Interviewer: The target is a DNA-binding NtrC family response regulator from Rhizobiaceae.

Its sequence is: MSSRTVLVAEDDILIRLMLVEALTDDGYHVVQAGTVLEAISAIGRNPTFDAMITDVDMPGSLTGLDLAAMVSSVAPRTEIIVASGRDVSDCVSPSWSFMPKPYSLDRILALLESRLGAPAQNGIVAQAI

The starting minibinder is: MSEEERRRRAAELQDEFLEVFVEKYQEFKRAGGDITEVARRMFSLLRRFARALERGDDSPEAIIEELRNL

Computed backbone of the complex, before any changes:
Amino acid sequence: MSSRTVLVAEDDILIRLMLVEALTDDGYHVVQAGTVLEAISAIGRNPTFDAMITDVDMPGSLTGLDLAAMVSSVAPRTEIIVASGRDVSDCVSPSWSFMPKPYSLDRILALLESRLGAPAQNGIVAQAI
Amino acid sequence: MSEEERRRRAAELQDEFLEVFVEKYQEFKRAGGDITEVARRMFSLLRRFARALERGDDSPEAIIEELRNL
């Protein structure tokens, strides 16, 4: 069956690439975005994500919380994980997961497993373009 | 038109669409209404826009105008 798809919206290139690598190694198909606008474009092309991990503070006029609100509206089955270096737990929806920074990659992977179930083992699905 | 010119034009249209997208979203957000219906309509336009750029079977310019008039 198809692998689970995760959208990663994170402006720090090093954190983003480490997340992408860890998620890919665990069998997820990962779509990455360095800005809210890139994430919006990705959702426009393919709105079916099993989860989105978004940072709150990204460059531009919109935040990761704006992105989370949009995704909740257009893709209500997508699991939303909001990562922040500030305590924004008062600002998140009860249906979203909050992950305070700094977090380890193991914590984010464990959170995804708890929400989505175990990813496919040894399964890497190449997406034809 | 060359392939490079086609790519440049598509990028220009995408930049314009996303600028209008942000402006409309913030306009609605500041007005305090229910963002669910607006977000659904705006993302429906975004999907049509993306298909128009890929397939060429619809006018991306007309879709930008639909977004402006939302």
């Amino acid at each position: 069956m198809s692998s689970r798809t995760v959208l990663v919206a994170e402006d720090d290139i090093l954190i983003r690439l480490m997340l992408v690598e860890a998620l890919t190694d665990d069998g997820y198909h990962v779509v990455q975005a360095g800005t809210v606008l890139e994430a919006i474009s990705a959702i426009g092309r393919n709105p079916t994500f099993d989860a989105m991990i978004t940072d709150v503070d990204m460059p531009g006029s919109l935040t990761g919380l704006d992105l989370a609100a949009m995704v909740s509206s257009v893709a209500p089955r997508t699991e939303i994980i909001v990562a922040s270096g500030r305590d924004v737990s008062d600002c998140v929806s009860p249906s979203w997961s909050f992950m305070p920074k700094p977090y380890s990659l193991d914590r984010i992977l464990a959170l995804l497993e708890s929400r989505l179930g175990a990813p496919a083992q040894n399964g890497i699905v190449a997406q034809a373009i | 038109m060359s392939e490079e010119e086609r790519r440049r034009r598509a990028a220009e249209l995408q930049d314009e669409f996303l600028e209008v997208f942000v402006e409309k979203y913030q306009e609605f957000k500041r007005a305090g209404g229910d963002i669910t219906e607006v977000a659904r309509r705006m993302f429906s336009l975004l999907r049509r826009f993306a298909r128009a750029l890929e397939r060429g079977d619809d006018s991306p310019e007309a879709i930008i105008e639909e977004l402006r008039n939302l």

All structures and binding effects discussed here are predictions, not measurements.

The first round changes Glu54 to Arg, in the binder's second helix. What happens?

Designer: The replacement is predicted to be deleterious. Glu54 has no stable contact with the target in the starting design, and the variant cannot be placed reliably. The target's Arg45 is nearby, so repulsion between positive charges is a plausible cause. The starting design remains the parent, the best design so far, on which the next replacement is made.

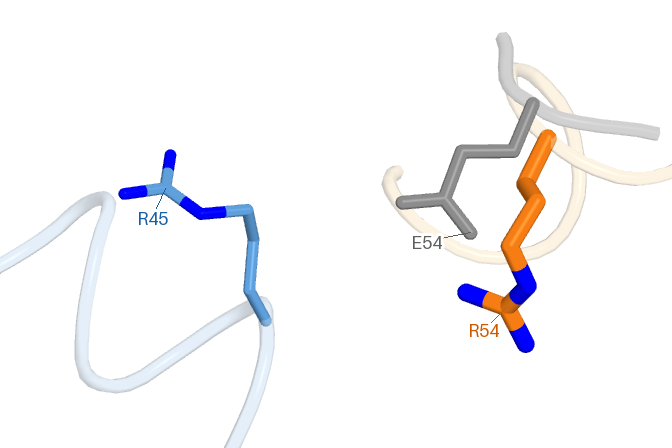
Binder Glu54 to Arg is shown with target Arg45, with the old side chain in gray, the new one in orange and the target in blue. Here and below, any dashes link polar atoms that lie close in one sampled model; the text goes by what most predictions agree on, which may be fewer bonds.

Interviewer: What about Phe21 to Lys, in the first helix?

Designer: That is predicted to be strongly deleterious. In the parent, the ring rests against the target's Ile40 and Met70, while with lysine no dependable binding arrangement emerges. Those neighbours are hydrophobic and offer a charge nothing in exchange for the water it would shed, which probably explains the loss. Phe21 stays.

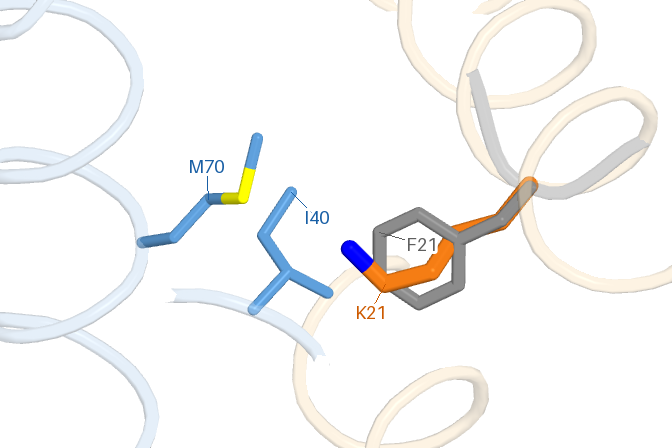
Binder Phe21 to Lys is overlaid on the parent's pose, with target Ile40 and Met70.

Interviewer: How does Leu18 to His fare, one turn earlier in that helix?

Designer: The prediction is deleterious, so leucine is kept. Leu18 lies against the target's Leu37, a pairing of aliphatic side chains, and the histidine variant has an uncertain position on the target. A flat, more polar ring is likely a poorer partner for that greasy surface.

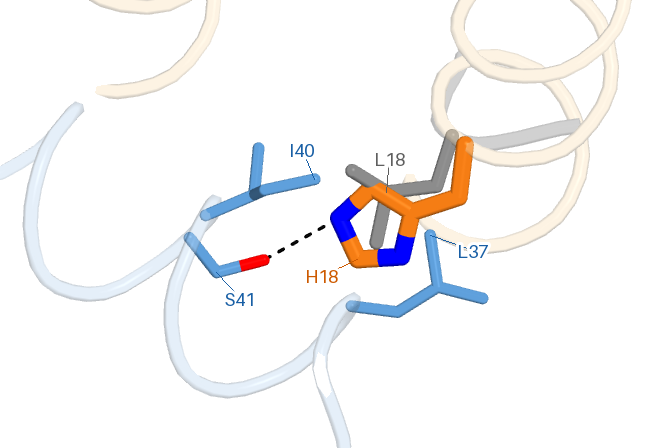
Binder Leu18 to His appears with target Leu37, Ile40 and Ser41.

Interviewer: And Ile35 to Asn, in the loop between the first two helices?

Designer: It is predicted to be deleterious and is dropped. Ile35 only grazes the target's Ala69, and the variant gives no trustworthy model of the complex. So faint a contact does not explain the result.

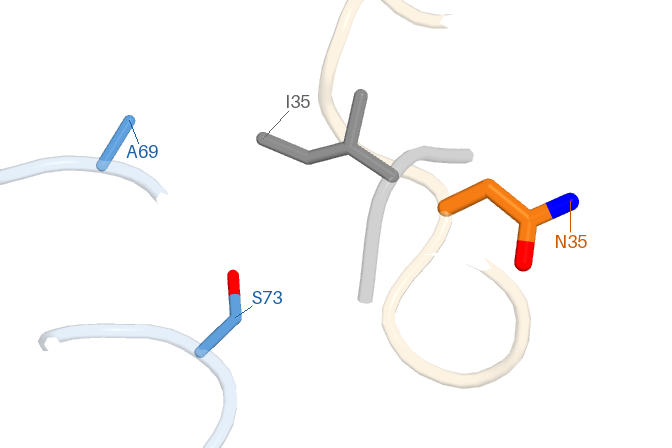
Binder Ile35 to Asn is shown near target Ala69 and Ser73.

Interviewer: Back in the first helix, what does Val22 to Tyr do?

Designer: A strongly deleterious effect is predicted. Valine fits against Leu62, in a loop of the target, whereas the tyrosine variant has no clear placement. Tyrosine is much larger, and my inference is that a spot suited to a compact hydrophobic group cannot take the ring without pushing the partners apart. The parent keeps Val22.

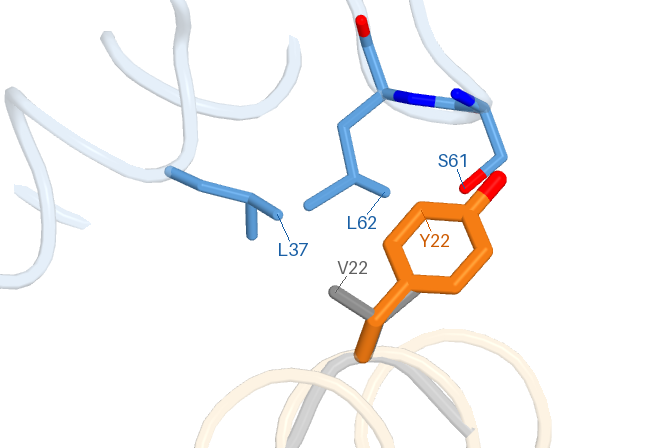
Binder Val22 to Tyr is superimposed on the parent's pose, with target Leu37, Ser61 and Leu62.

Interviewer: This round takes Phe43 to Tyr, in the second helix. What is the outcome?

Designer: It is predicted to be deleterious, and Phe43 is retained. That ring nestles among the target's Ile40, Ile43, Met70 and Val74. Tyrosine adds only a hydroxyl, yet the modelled complex becomes unreliable. In such nonpolar surroundings, the hydroxyl may lack either room or a hydrogen-bonding partner.

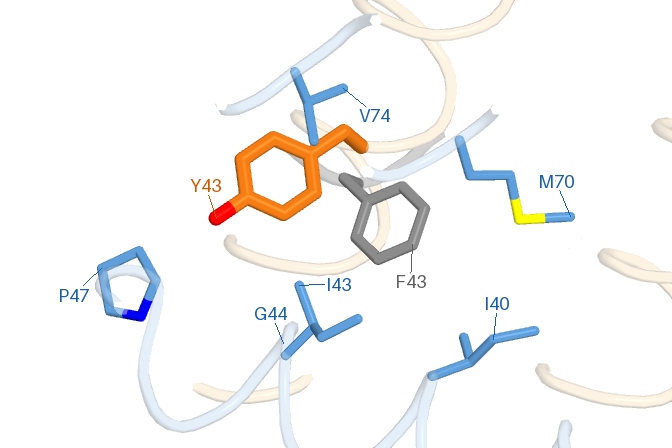
Binder Phe43 to Tyr is drawn among target Ile40, Ile43, Gly44, Pro47, Met70 and Val74.

Interviewer: What follows from Lys29 to Asn, in the first helix?

Designer: The predicted effect is deleterious. Lys29 forms a salt bridge with the target's Asp66. Asparagine is shorter and uncharged, so it cannot supply that attraction. This is the likely cause, although the variant's structure is too uncertain to read contacts from. The parent is unchanged.

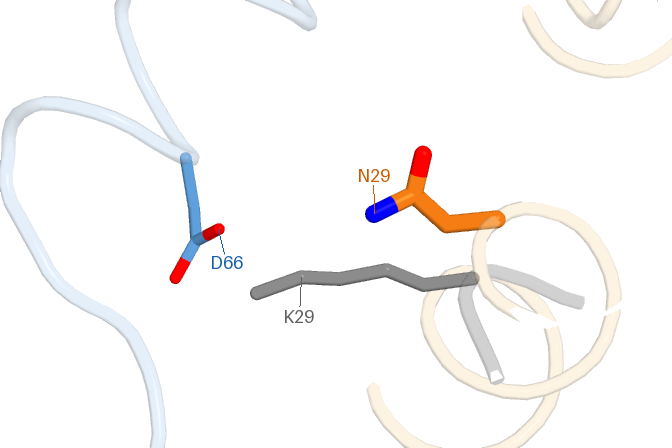
Binder Lys29 to Asn is shown beside target Asp66.

Interviewer: And Ala50 to Gln, in the second helix?

Designer: This replacement is predicted to be strongly beneficial. Alanine makes no consistent contact, but glutamine hydrogen-bonds to the backbone of the target's Ser41 and Arg45 and to the Ser41 side chain, while lying against Gly44 and Arg45. Its length and its amide, which can both donate and accept hydrogen bonds, seem well matched to the accessible backbone at the end of this target helix. Elsewhere, binder Thr36 gains a hydrogen bond to target Ser73, and binder Arg47 to the backbone of target Gly44. The Gln50 design becomes the parent.

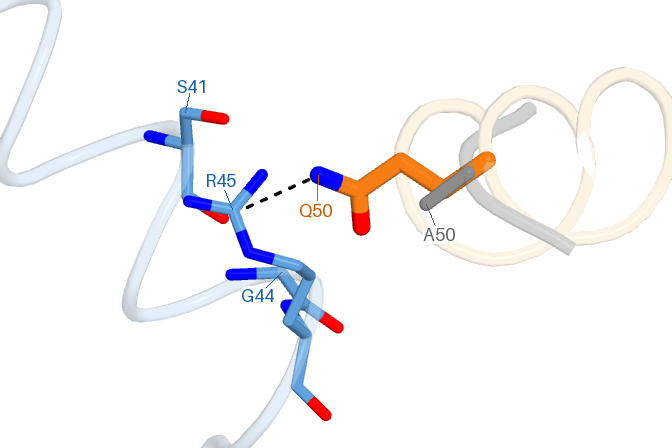
Binder Ala50 to Gln appears with target Ser41, Gly44 and Arg45.

Interviewer: On that parent, how does Ile35 to Gln do in the loop?

Designer: It is predicted to be neutral, so Ile35 stays. Either residue merely brushes the target's Ser73. The hydrogen bonds just gained by the binder's Thr36 and Arg47 disappear without evident cost. Asparagine here was tested on a different parent, and the contacts do not say why the two amides fare differently.

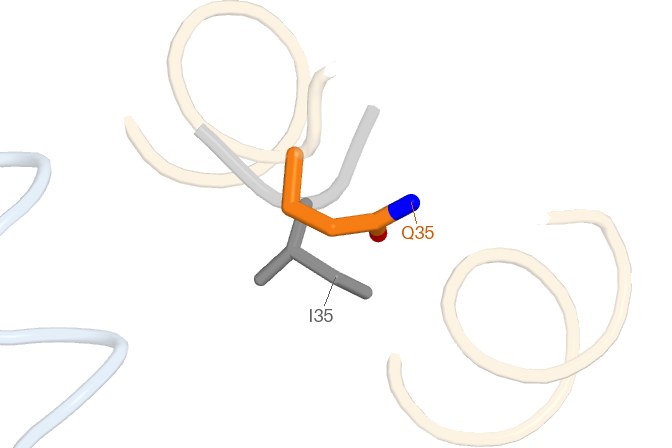
Binder Ile35 to Gln is shown with no target residue close enough to be drawn.

Interviewer: What about Gln14 to Asp, in the first helix?

Designer: That is predicted to be beneficial, and Asp14 is carried forward. Gln14 only skims the target's Ser41 and Arg45 in this parent, and aspartate has no persistent contact. Binder Leu18 comes to rest against target Leu37, while binder Thr36 loses its hydrogen bond to target Ser73. A negative charge in the vicinity of Arg45 might help from a distance, but the contacts leave the cause unsettled.

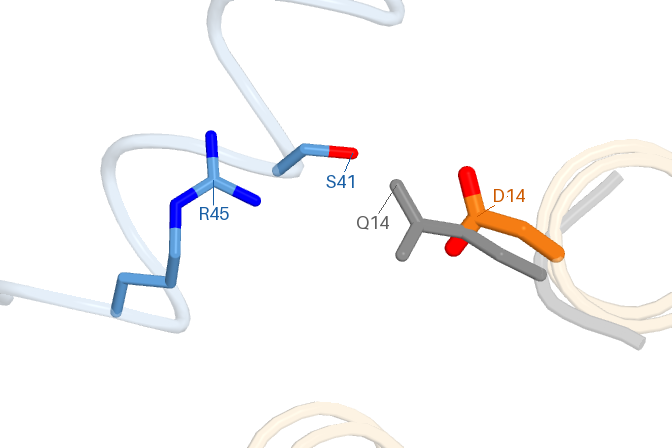
Binder Gln14 to Asp is drawn with target Ser41 and Arg45.

Interviewer: How does Ala39 to Val turn out, in the second helix?

Designer: A beneficial effect is predicted. Alanine scarcely reaches the target's Ser73 and Val74, whereas valine sits against Met70 and Ser73. Its extra methyl groups probably fill space at the edge of the hydrophobic patch. A salt bridge also appears between binder Glu54 and target Arg45. Val39 joins Asp14 and Gln50 in the parent.

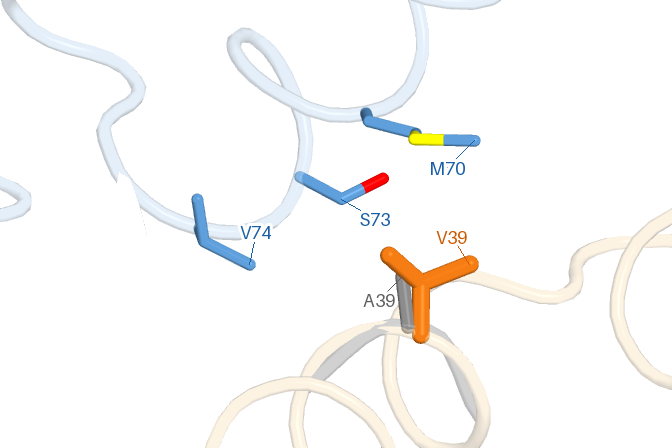
Binder Ala39 to Val is shown with target Met70, Ser73 and Val74.

Interviewer: One turn along, what does Phe43 to Ser do?

Designer: It is predicted to be strongly deleterious and is not kept. The parent's ring spans the target's Ile40, Ile43, Met70 and Val74, and with serine the binder has no convincing placement. A small polar side chain presumably leaves much of that hydrophobic surface uncovered.

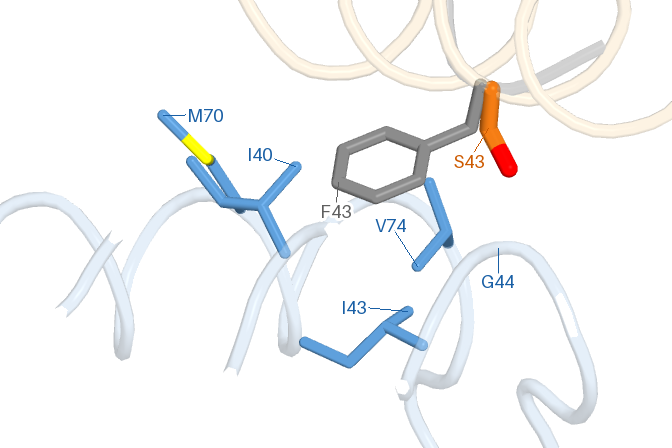
Binder Phe43 to Ser is overlaid on the parent's pose, with target Ile40, Ile43, Gly44, Met70 and Val74.

Interviewer: And Phe43 to Gly?

Designer: Again the prediction is strongly deleterious, so phenylalanine remains. Glycine has no side chain to offer the same patch, and the bound arrangement is uncertain. It may also loosen the helix, but taken with serine and tyrosine, the simplest reading is that this site needs both bulk and a wholly nonpolar side chain.

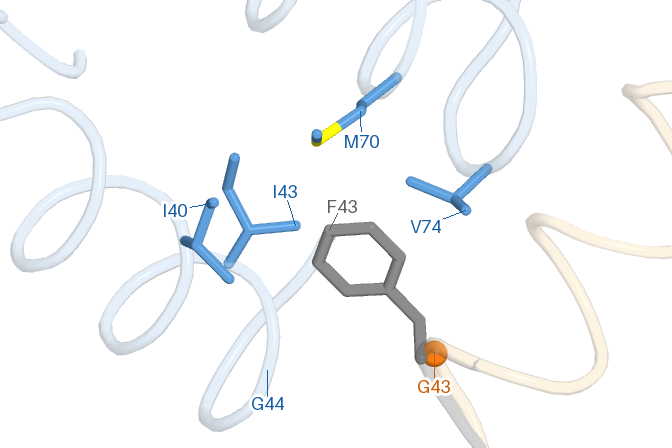
Binder Phe43 to Gly is superimposed on the parent's pose, with target Ile40, Ile43, Gly44, Met70 and Val74.

Interviewer: What happens with Val39 to Thr, in the same helix?

Designer: The replacement is predicted to be neutral. Threonine meets the target's Met70 and Ser73 as valine does. They share a branched shape, so the comparison with alanine suggests that filling the space matters more here than being strictly hydrophobic. Val39 stays.

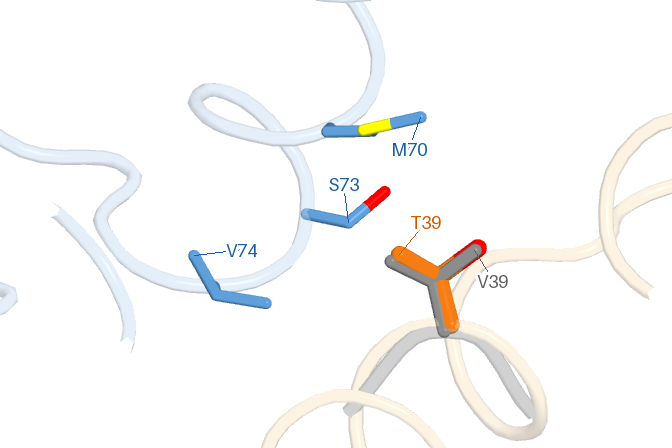
Binder Val39 to Thr appears with target Met70, Ser73 and Val74.

Interviewer: And Arg47 to Lys, further along the second helix?

Designer: Neutral is the prediction, and the parent stands. Arginine hydrogen-bonds to the backbone of the target's Gly44, while lysine makes only glancing contact with Gly44 and Arg45. The salt bridge from binder Glu54 to target Arg45 goes too, which suggests that neither interaction contributes much.

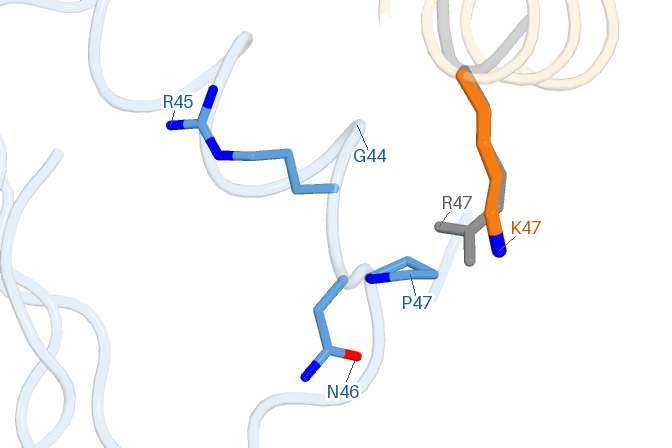
Binder Arg47 to Lys is drawn with target Gly44, Arg45, Asn46 and Pro47.

Interviewer: In the first helix, how does Phe21 to Tyr compare?

Designer: It is predicted to be deleterious. The ring still lies against the target's Ile40 and Met70, but other contacts shift. Binder Tyr25 gains a hydrogen bond to target Asp66, and the binder's Phe43 and Arg47 settle against target Gly44 and Pro47, respectively. Meanwhile, binder Arg40 loses contact with target Val74, and binder Glu54 loses its salt bridge. The cause is hard to isolate, but a cost for placing polarity on this patch would fit both tyrosine and lysine. Phe21 is kept.

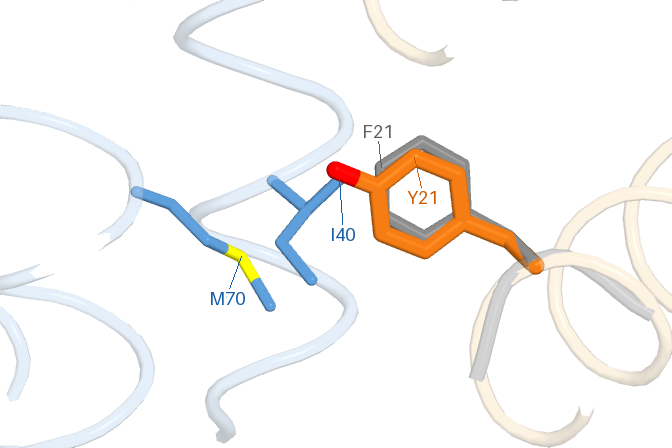
Binder Phe21 to Tyr is shown beside target Ile40 and Met70.

Interviewer: What about Glu54 to Asp, in the second helix?

Designer: That is predicted to be neutral, so Glu54 remains. The shorter side chain gives up the salt bridge with the target's Arg45 and finds no lasting contact. Given the arginine result on the starting design, avoiding a positive charge here may matter more than forming the bridge.

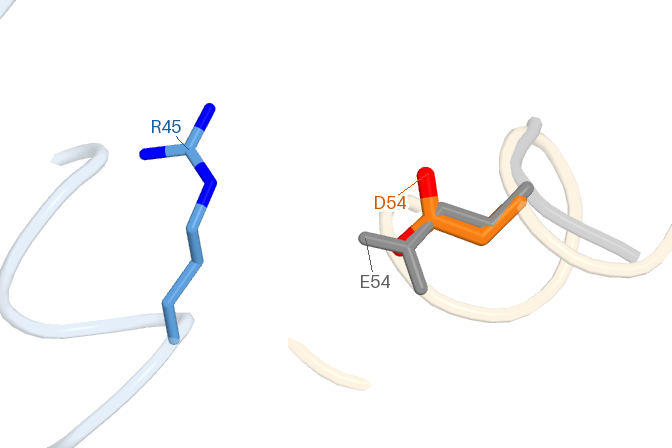
Binder Glu54 to Asp appears near target Arg45.

Interviewer: How does Gln26 to Lys fare, in the first helix?

Designer: Its predicted effect is neutral. Glutamine hydrogen-bonds to the backbone of the target's Ser61, and lysine to its side chain. Both lie along target Leu62, although binder Leu18 loses its contact with target Leu37 in the variant. A long side chain with a hydrogen-bond donor at its tip seems to serve either way. The parent keeps Gln26.

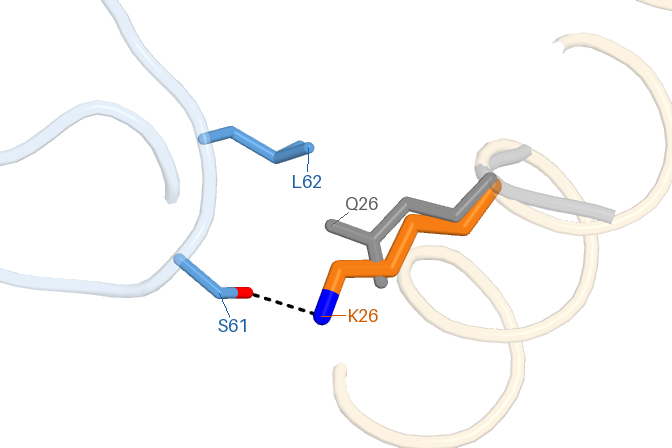
Binder Gln26 to Lys is drawn with target Ser61 and Leu62.

Interviewer: And Arg47 to His, in the second helix?

Designer: It is predicted to be neutral and is not adopted. Histidine preserves arginine's hydrogen bond to the backbone of the target's Gly44. Since lysine does about as well without that bond, the position appears tolerant of different polar side chains.

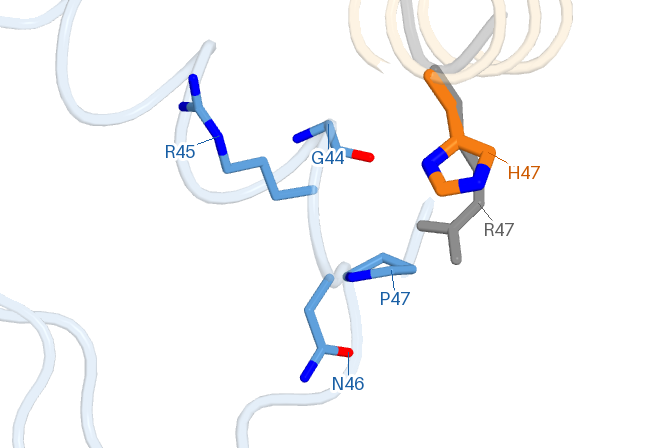
Binder Arg47 to His is shown with target Gly44, Arg45, Asn46 and Pro47.

Interviewer: Which design is best overall?

Designer: The one combining Gln14 to Asp, Ala39 to Val and Ala50 to Gln. It is predicted to be far better than the starting design, and its interface is modelled with confidence.

Its sequence is: MSEEERRRRAAELDDEFLEVFVEKYQEFKRAGGDITEVVRRMFSLLRRFQRALERGDDSPEAIIEELRNL

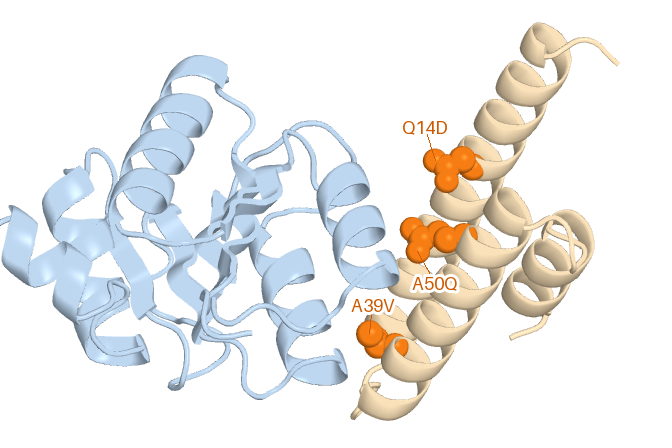
The whole final complex shows the target in pale blue and the binder in pale orange, with side chains that differ from the start as orange spheres.

Interviewer: What does this target want from a binder?

Designer: The predictions favor a hydrophobic centre, with the binder's Phe21 and Phe43 covering the patch around target Ile40 and Met70. Beside it, they favor binder Leu18 against target Leu37, a compact Val22 against target Leu62, and a small branched residue, valine or threonine, at binder position 39.

Among polar contacts, they favor Gln50, the largest predicted gain, reaching the target backbone at Ser41 and Arg45, and Lys29 pairing with target Asp66. Aspartate is preferred to glutamine at binder position 14, for less clear reasons. There is some latitude at binder position 26 for lysine, at 47 for lysine or histidine, and at 54 for either acid.

They disfavor charge or even an added hydroxyl at binder position 21, tyrosine or a small residue at 43, a bulky ring at 22, histidine at 18, asparagine at 29 or 35, and arginine at 54, near the target's own Arg45.